Fitting a nanobody to a helical site on a fungal glutaredoxin

This site on an Ascomycota glutaredoxin mixes greasy side chains with charged and polar ones on a mostly helical surface. A binder has to cover the former without burying the latter unpaired. All structures and binding effects here come from computation, not measurement.

Target: MTMLPICLLSTEVKAAIDKAVASAPVVLFMKGTPETPQCGFSRASIQILGLQGVDPKKFTAFNVLEDPELRQGIKEYSDWPTIPQLYVEKEFIGGCDILMSMHQNGELAKLLAEKGVLVTGEPETEK

Starting nanobody: EVQLVESGGGLVQAGGSLRLSCVASGITIDFDFAAWYRQPPGNERDWVATIADDDIGYADSVKGRFTVSRDNAKNTLYLQMNSLEPEDTATYYCWDILRNIWGQGTLVTVSS

Backbone model:
Amino acid sequence: MTMLPICLLSTEVKAAIDKAVASAPVVLFMKGTPETPQCGFSRASIQILGLQGVDPKKFTAFNVLEDPELRQGIKEYSDWPTIPQLYVEKEFIGGCDILMSMHQNGELAKLLAEKGVLVTGEPETEK
Amino acid sequence: EVQLVESGGGLVQAGGSLRLSCVASGITIDFDFAAWYRQPPGNERDWVATIADDDIGYADSVKGRFTVSRDNAKNTLYLQMNSLEPEDTATYYCWDILRNIWGQGTLVTVSS
Repeated sequence: MTMLPICLLSTEVKAAIDKAVASAPVVLFMKGTPETPQCGFSRASIQILGLQGVDPKKFTAFNVLEDPELRQGIKEYSDWPTIPQLYVEKEFIGGCDILMSMHQNGELAKLLAEKGVLVTGEPETEK
Repeated sequence: EVQLVESGGGLVQAGGSLRLSCVASGITIDFDFAAWYRQPPGNERDWVATIADDDIGYADSVKGRFTVSRDNAKNTLYLQMNSLEPEDTATYYCWDILRNIWGQGTLVTVSS
């Protein structure tokens, strides 16, 4: 018995993912790019974030199809088996099904507003 | 104003089949990102299936028995329900994910 299932503990891969989730307030790991999504659930996630008004200056996407170690590593990092995956302020929020549910019930809009990551309509100012 | 209208519900015996339709009215919309939900009597709305471009996901309880399809030329989303069980009794709703618009629902009753 010389092989055990691989546990995710490559320090190099974990450090790279830590850096990626910290690279912007809103981070999406997806198949393809926001301009050219490579699966329907990745495209749905991008469309939902766009409808919510996420500020492009506060958003970064990572294409897991370009990096097999990232694709496998992000699933182990979050303990979530599918792509796409959304992180907000380094915290894993969910995959596409969670995003759709939160979009439907208004919780996604609430979260994004609370984190200050939406394209600014000016808050009411008492001037 | 866009409205979604479900149809095709009714009373059916266990083991039977029904095909539900969801038609958008007002303007033509694509069903590129759409879902079916159902609400059993006295319960919360449960997810049934989602279509996202060419990718389709099903709840475990309906996998292998239900099939989602669409015909964008007819502006219609379909749910083919086979091998119906009494537990499938519910009001079925279609949902346009991006517009966040629900239909009014169509009642499906499956008797023993």

Numbering runs sequentially along each chain, without an antibody scheme. At the start, the binder's CDR1 meets target Arg43, Ala44 and Gln47, CDR2 covers Gly40, Phe41, Arg43 and Met100, and CDR3 reaches Gln47, Met100, His103 and Gln104. Every change is made to the baseline, the best binder so far.

With aspartate 32 to serine, alanine 52 to proline and isoleucine 97 to serine, predicted affinity declines steeply. The old side chains paired with target Arg43, touched Gly40 and Phe41, and lay against Met100, respectively. No reliable pose emerges, and the blame cannot be divided.

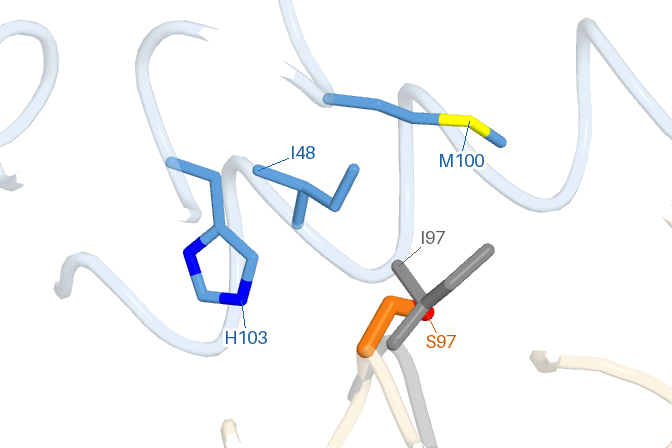
Isoleucine 97 to serine, overlaid on the earlier pose near target Ile48, Met100 and His103, with the old side chain gray, the new orange and the target blue. Dashes in these pictures mark polar contacts in a single prediction; the description keeps to bonds found in a majority of the models.

Computed for aspartate 54 to glutamate with isoleucine 97 to leucine: weaker binding. Asp54 had no steady partner, while Ile97 touched target Met100 and hydrogen-bonded through its backbone to His103. Both changes are conservative, yet the pose becomes uncertain.

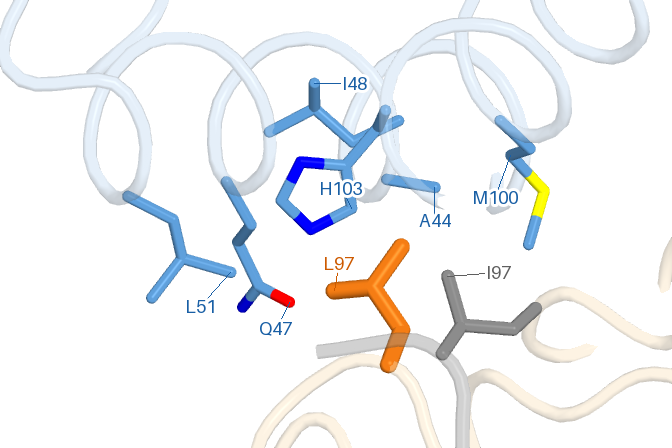
Isoleucine 97 to leucine, with target Ala44, Ile48, Leu51 and Met100.

The next design takes phenylalanine 33 to glutamine and aspartate 55 to tryptophan, and the predicted outcome is a large decline. Phe33 rested on target Arg43, Ala44 and Gln47, and Asp55 hydrogen-bonded to the Gly40 backbone beside Phe41. Lost nonpolar cover or added bulk could explain why no dependable pose remains.

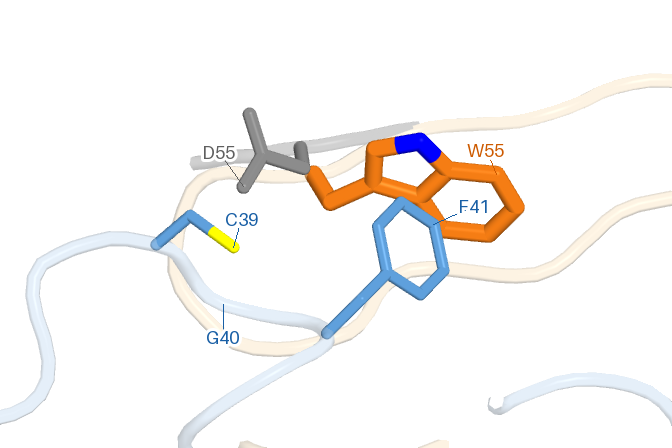
Aspartate 55 to tryptophan, overlaid on the earlier pose by target Cys39, Gly40 and Phe41.

For aspartate 55 to glutamine alone, modelled affinity drops sharply. Glutamine can hydrogen-bond, but it is longer and neutral, and the complex is no longer placed with confidence. The backbone at target Gly40 seems to prefer a short carboxylate.

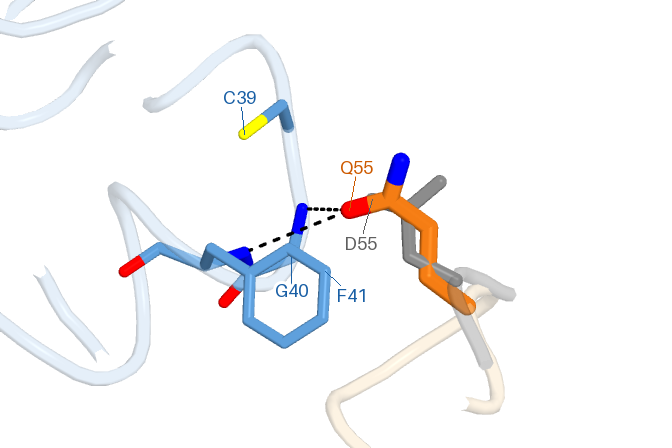
Aspartate 55 to glutamine, with target Cys39, Gly40 and Phe41.

Tryptophan 95 to histidine gives weaker computed binding. This CDR3 indole lay against target Met100 and Gln104. A smaller, more polar ring probably covers them less well, though the pose is too uncertain to show it.

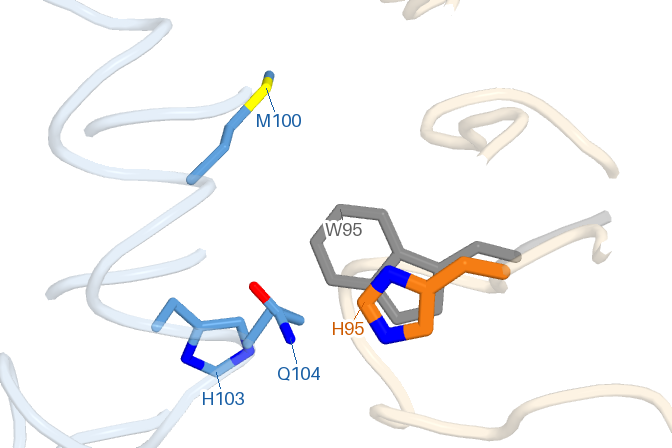
Tryptophan 95 to histidine, with target Met100, His103 and Gln104.

Alanine 52 to aspartate is paired with tryptophan 95 to isoleucine, and the prediction is a large decline. A charge replaces the methyl group facing target Gly40 and Phe41, and the ring over Met100 disappears. Either could account for the unresolved pose.

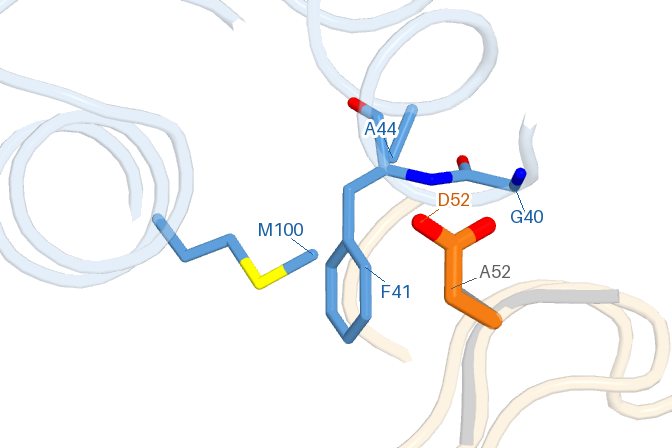
Alanine 52 to aspartate, overlaid on the earlier pose near target Gly40, Phe41 and Ala44.

For isoleucine 97 to leucine with arginine 99 to leucine, predicted affinity improves, and this becomes the baseline. Residue 97 leaves target Met100 and His103 for the nonpolar patch of Ala44, Ile48 and Leu51. Binder Tyr37 gains a hydrogen bond to target Gln104, while Trp95 loses Met100. Residue 99 has no steady contact in either form. Leu97 fared worse alongside Glu54, so its companion change evidently matters.

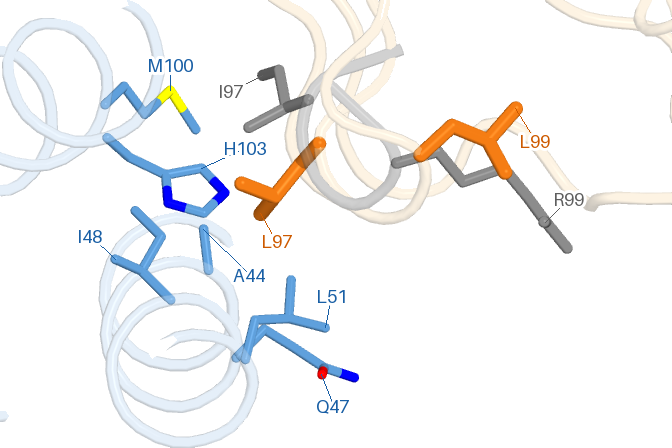
Isoleucine 97 to leucine and arginine 99 to leucine, with target Ala44, Ile48, Leu51 and Met100.

Computed for phenylalanine 33 to isoleucine: tighter binding, and the change is kept. The side chain still meets target Arg43 and Ala44 but gives up Gln47. A smaller aliphatic group may sit more comfortably against this helix than a ring.

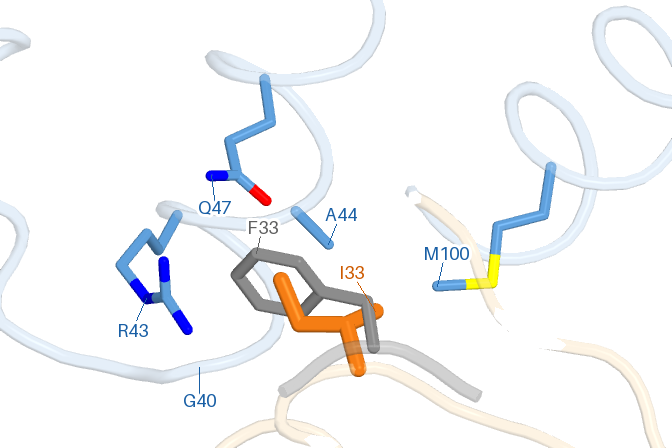
Phenylalanine 33 to isoleucine, with target Arg43, Ala44 and Gln47.

Two acids are lengthened, aspartate 32 to glutamate and aspartate 55 to glutamate, and the expected outcome is a decline. Asp32 by now only grazed target Arg43, and Glu32 restores the salt bridge. Glu55 keeps the Gly40 bond and adds Cys39 and the Phe41 backbone. The binder's framework also gains contacts, although Leu97 loses target Ala44. These mostly richer contacts do not explain the result.

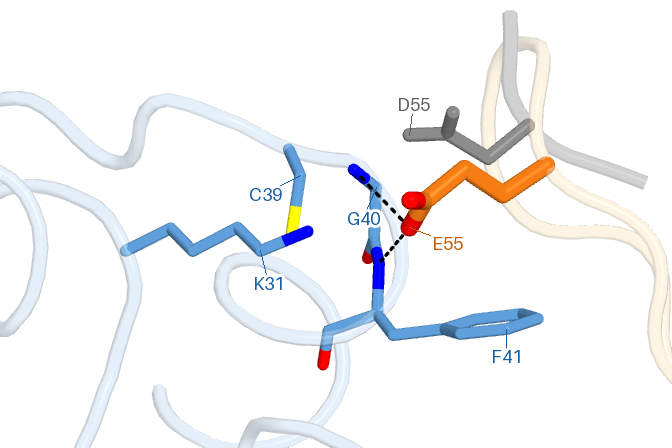
Aspartate 55 to glutamate, with target Cys39, Gly40 and Phe41.

With aspartate 53 to glutamate and aspartate 55 to glutamate, modelled affinity falls a long way. Glu53 preserves the salt bridge to target Arg43 and the contact with Gly40, while Glu55 again reaches Cys39 and the Phe41 backbone. No loss is visible, though longer side chains may cost more to hold still.

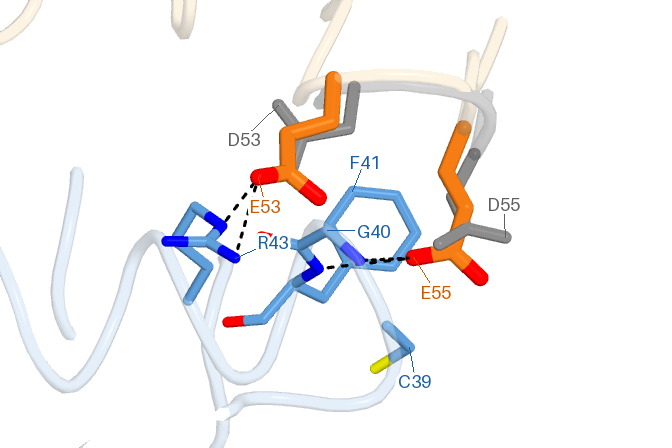
Aspartates 53 and 55 to glutamate, with target Cys39, Gly40, Phe41 and Arg43.

Leucine 97 to phenylalanine gives much weaker computed binding and no trustworthy pose. Leucine fitted against target Ala44, Ile48 and Leu51. Phenylalanine is also hydrophobic, so its size or flat shape is the likely problem.

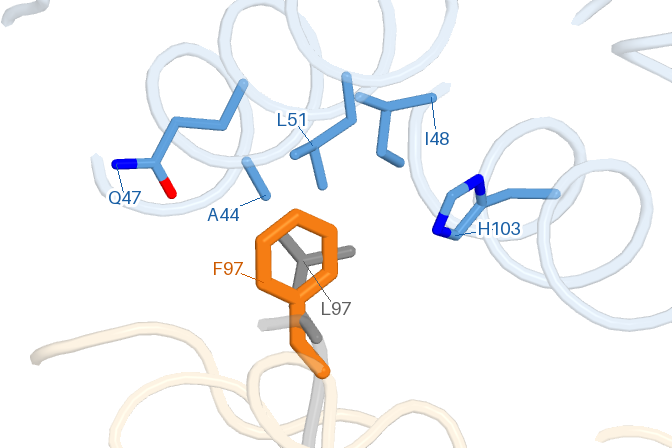
Leucine 97 to phenylalanine, with target Ala44, Ile48 and Leu51.

A design combines alanine 52 to serine, isoleucine 56 to glutamine and leucine 97 to tyrosine. The predicted outcome is a large decline, with the pose unsettled. Polar groups replace nonpolar ones near target Gly40 and Phe41, and another ring faces Ile48 and Leu51. The ring alone might suffice, judging by phenylalanine.

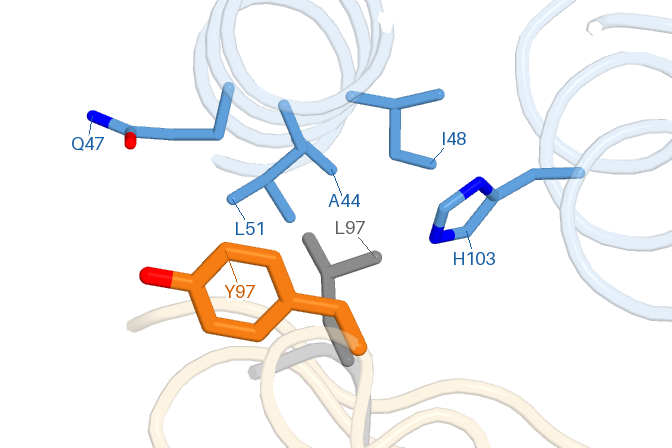
Leucine 97 to tyrosine, with target Ala44, Ile48 and Leu51.

For leucine 97 to isoleucine, predicted affinity declines. Isoleucine keeps target Ala44 and Ile48 but touches Gln47 in place of Leu51. Leucine's branch, farther from the backbone, appears to span the patch better, which supports its share in the earlier gain.

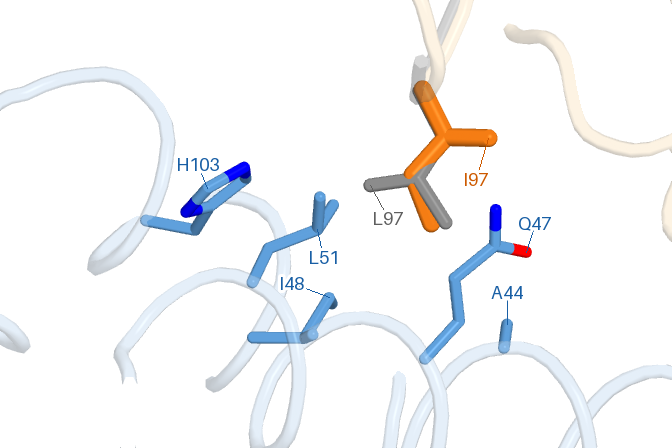
Leucine 97 to isoleucine, with target Ala44, Gln47, Ile48 and Leu51.

Computed for isoleucine 33 to leucine, threonine 50 to isoleucine and isoleucine 56 to threonine: tighter binding, making this the baseline. Leu33 regains target Gln47, Ile50 offers Met100 a wholly nonpolar surface, and residue 56 still only brushes Phe41. Binder Tyr37 moves its hydrogen bond from target Gln104 to the Met100 backbone and leans on that residue, while binder Arg45 meets Gln104. Trp95 loses target Gln104 and Leu97 loses Ala44.

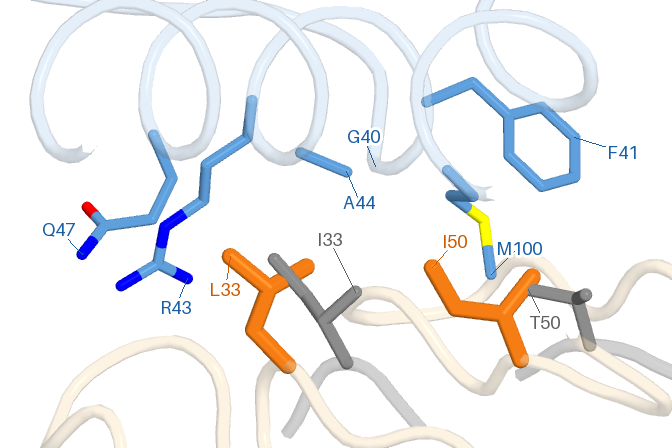
Isoleucine 33 to leucine and threonine 50 to isoleucine, with target Arg43, Ala44, Gln47 and Met100.

The binder next receives alanine 52 to valine and aspartate 55 to glutamine, and the modelled outcome is a large decline, without a credible pose. Both old residues met target Gly40. Valine may crowd it, but glutamine was already costly alone.

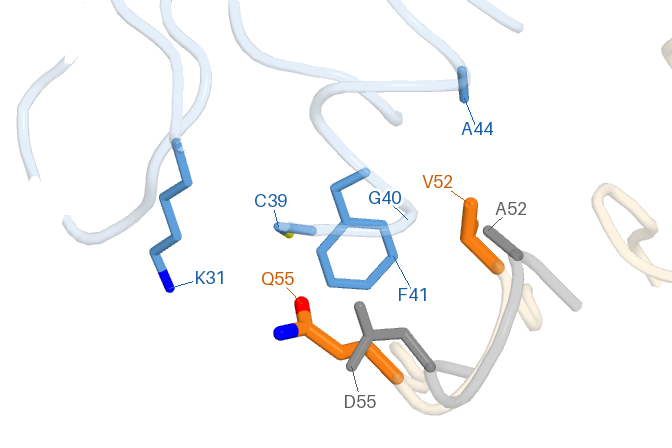
Alanine 52 to valine and aspartate 55 to glutamine, with target Cys39, Gly40 and Phe41.

With aspartate 55 to tyrosine, threonine 56 to tyrosine and leucine 97 to serine, expected affinity drops steeply. The carboxylate at target Gly40 is gone, and large rings arrive near Phe41. Leu97 had been bonding through its backbone to target Gln47, which serine could also do, but no clear pose is available to check.

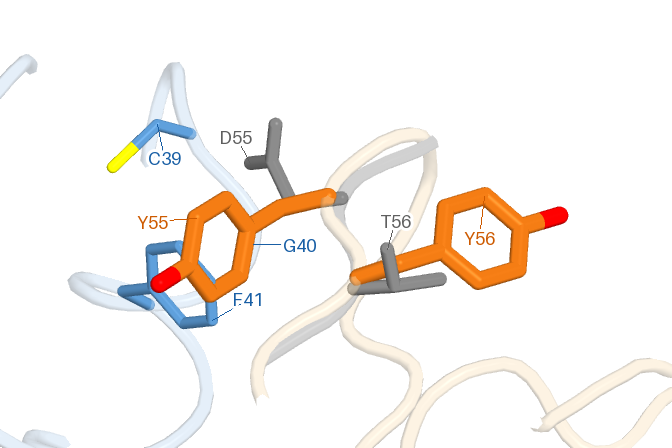
Aspartate 55 and threonine 56 to tyrosine, overlaid on the earlier pose by target Cys39, Gly40 and Phe41.

Isoleucine 50 to threonine gives much weaker computed binding. Threonine still touches target Met100, but binder Tyr37 loses its hold there and Arg45 leaves Gln104. Trp95 and Leu97 recover older contacts without making up the difference. This isolates Ile50 as important, probably because it suits the greasy methionine and helps seat the framework.

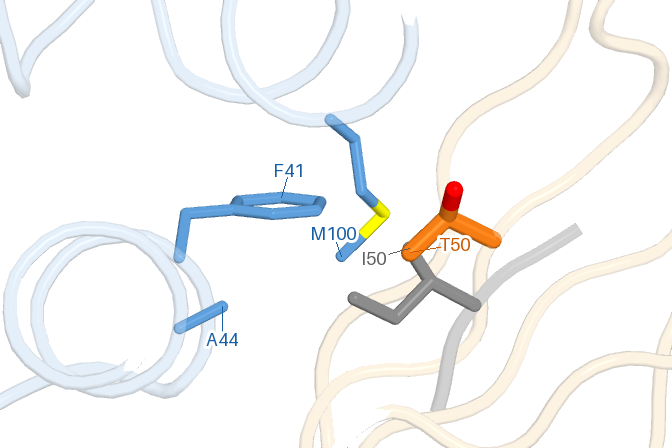
Isoleucine 50 to threonine, with target Phe41, Ala44 and Met100.

Aspartate 32 to valine is combined with leucine 97 to arginine, and the prediction is a large decline. Asp32 had little contact with target Arg43, while Leu97 bonded to Gln47. A charge near the target's Ile48 and Leu51 may be the larger problem, but the pose is uncertain and the changes are not separated.

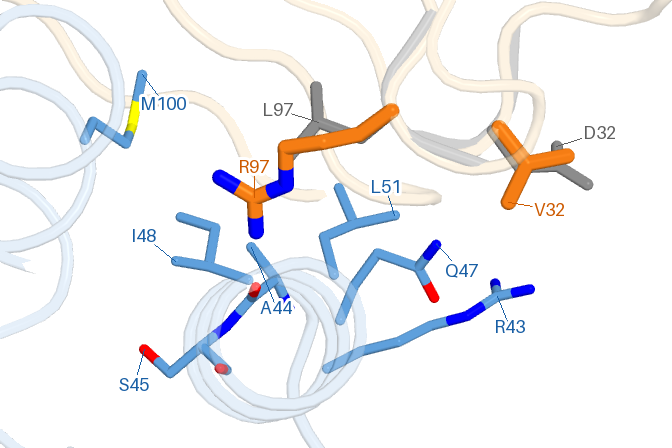
Leucine 97 to arginine and aspartate 32 to valine, overlaid on the earlier pose near target Arg43, Gln47, Ile48 and Leu51.

The best design carries Leu33, Ile50, Thr56, Leu97 and Leu99. It is predicted to bind far better than the start, with a confidently modelled interface.

Final nanobody: EVQLVESGGGLVQAGGSLRLSCVASGITIDFDLAAWYRQPPGNERDWVAIIADDDTGYADSVKGRFTVSRDNAKNTLYLQMNSLEPEDTATYYCWDLLLNIWGQGTLVTVSS

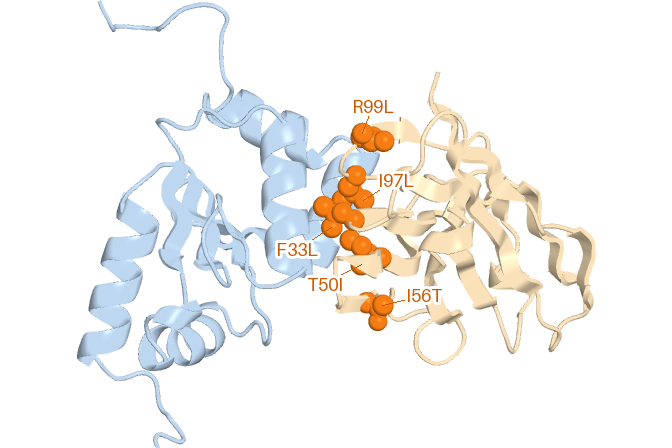
The final complex, target pale blue and binder pale orange, with side chains that differ from the start as orange spheres.

Around target Gly40, the predictions favor short side chains: binder Asp55 bonding to its backbone, Asp53 pairing with Arg43, and Ala52 lying close by. Ala52 and Asp53 were only replaced alongside other changes, so their case is less direct.

They also favor medium aliphatic side chains: leucine or isoleucine at binder position 33 against target Arg43 and Ala44, Ile50 against Met100, and Leu97 by the helix bearing Gln47. Binder Trp95, which ends up against target Leu51 and His103, is best left large. The framework's Tyr37, Arg45, Asp46, Trp47 and Trp102 complete the interface along the target stretch from Asp97 to Gln104.

The predictions argue against longer or neutral residues at binder position 55, rings or polar side chains at 97, and threonine at 50. Extra hydrogen bonds and salt bridges do not by themselves improve computed binding here.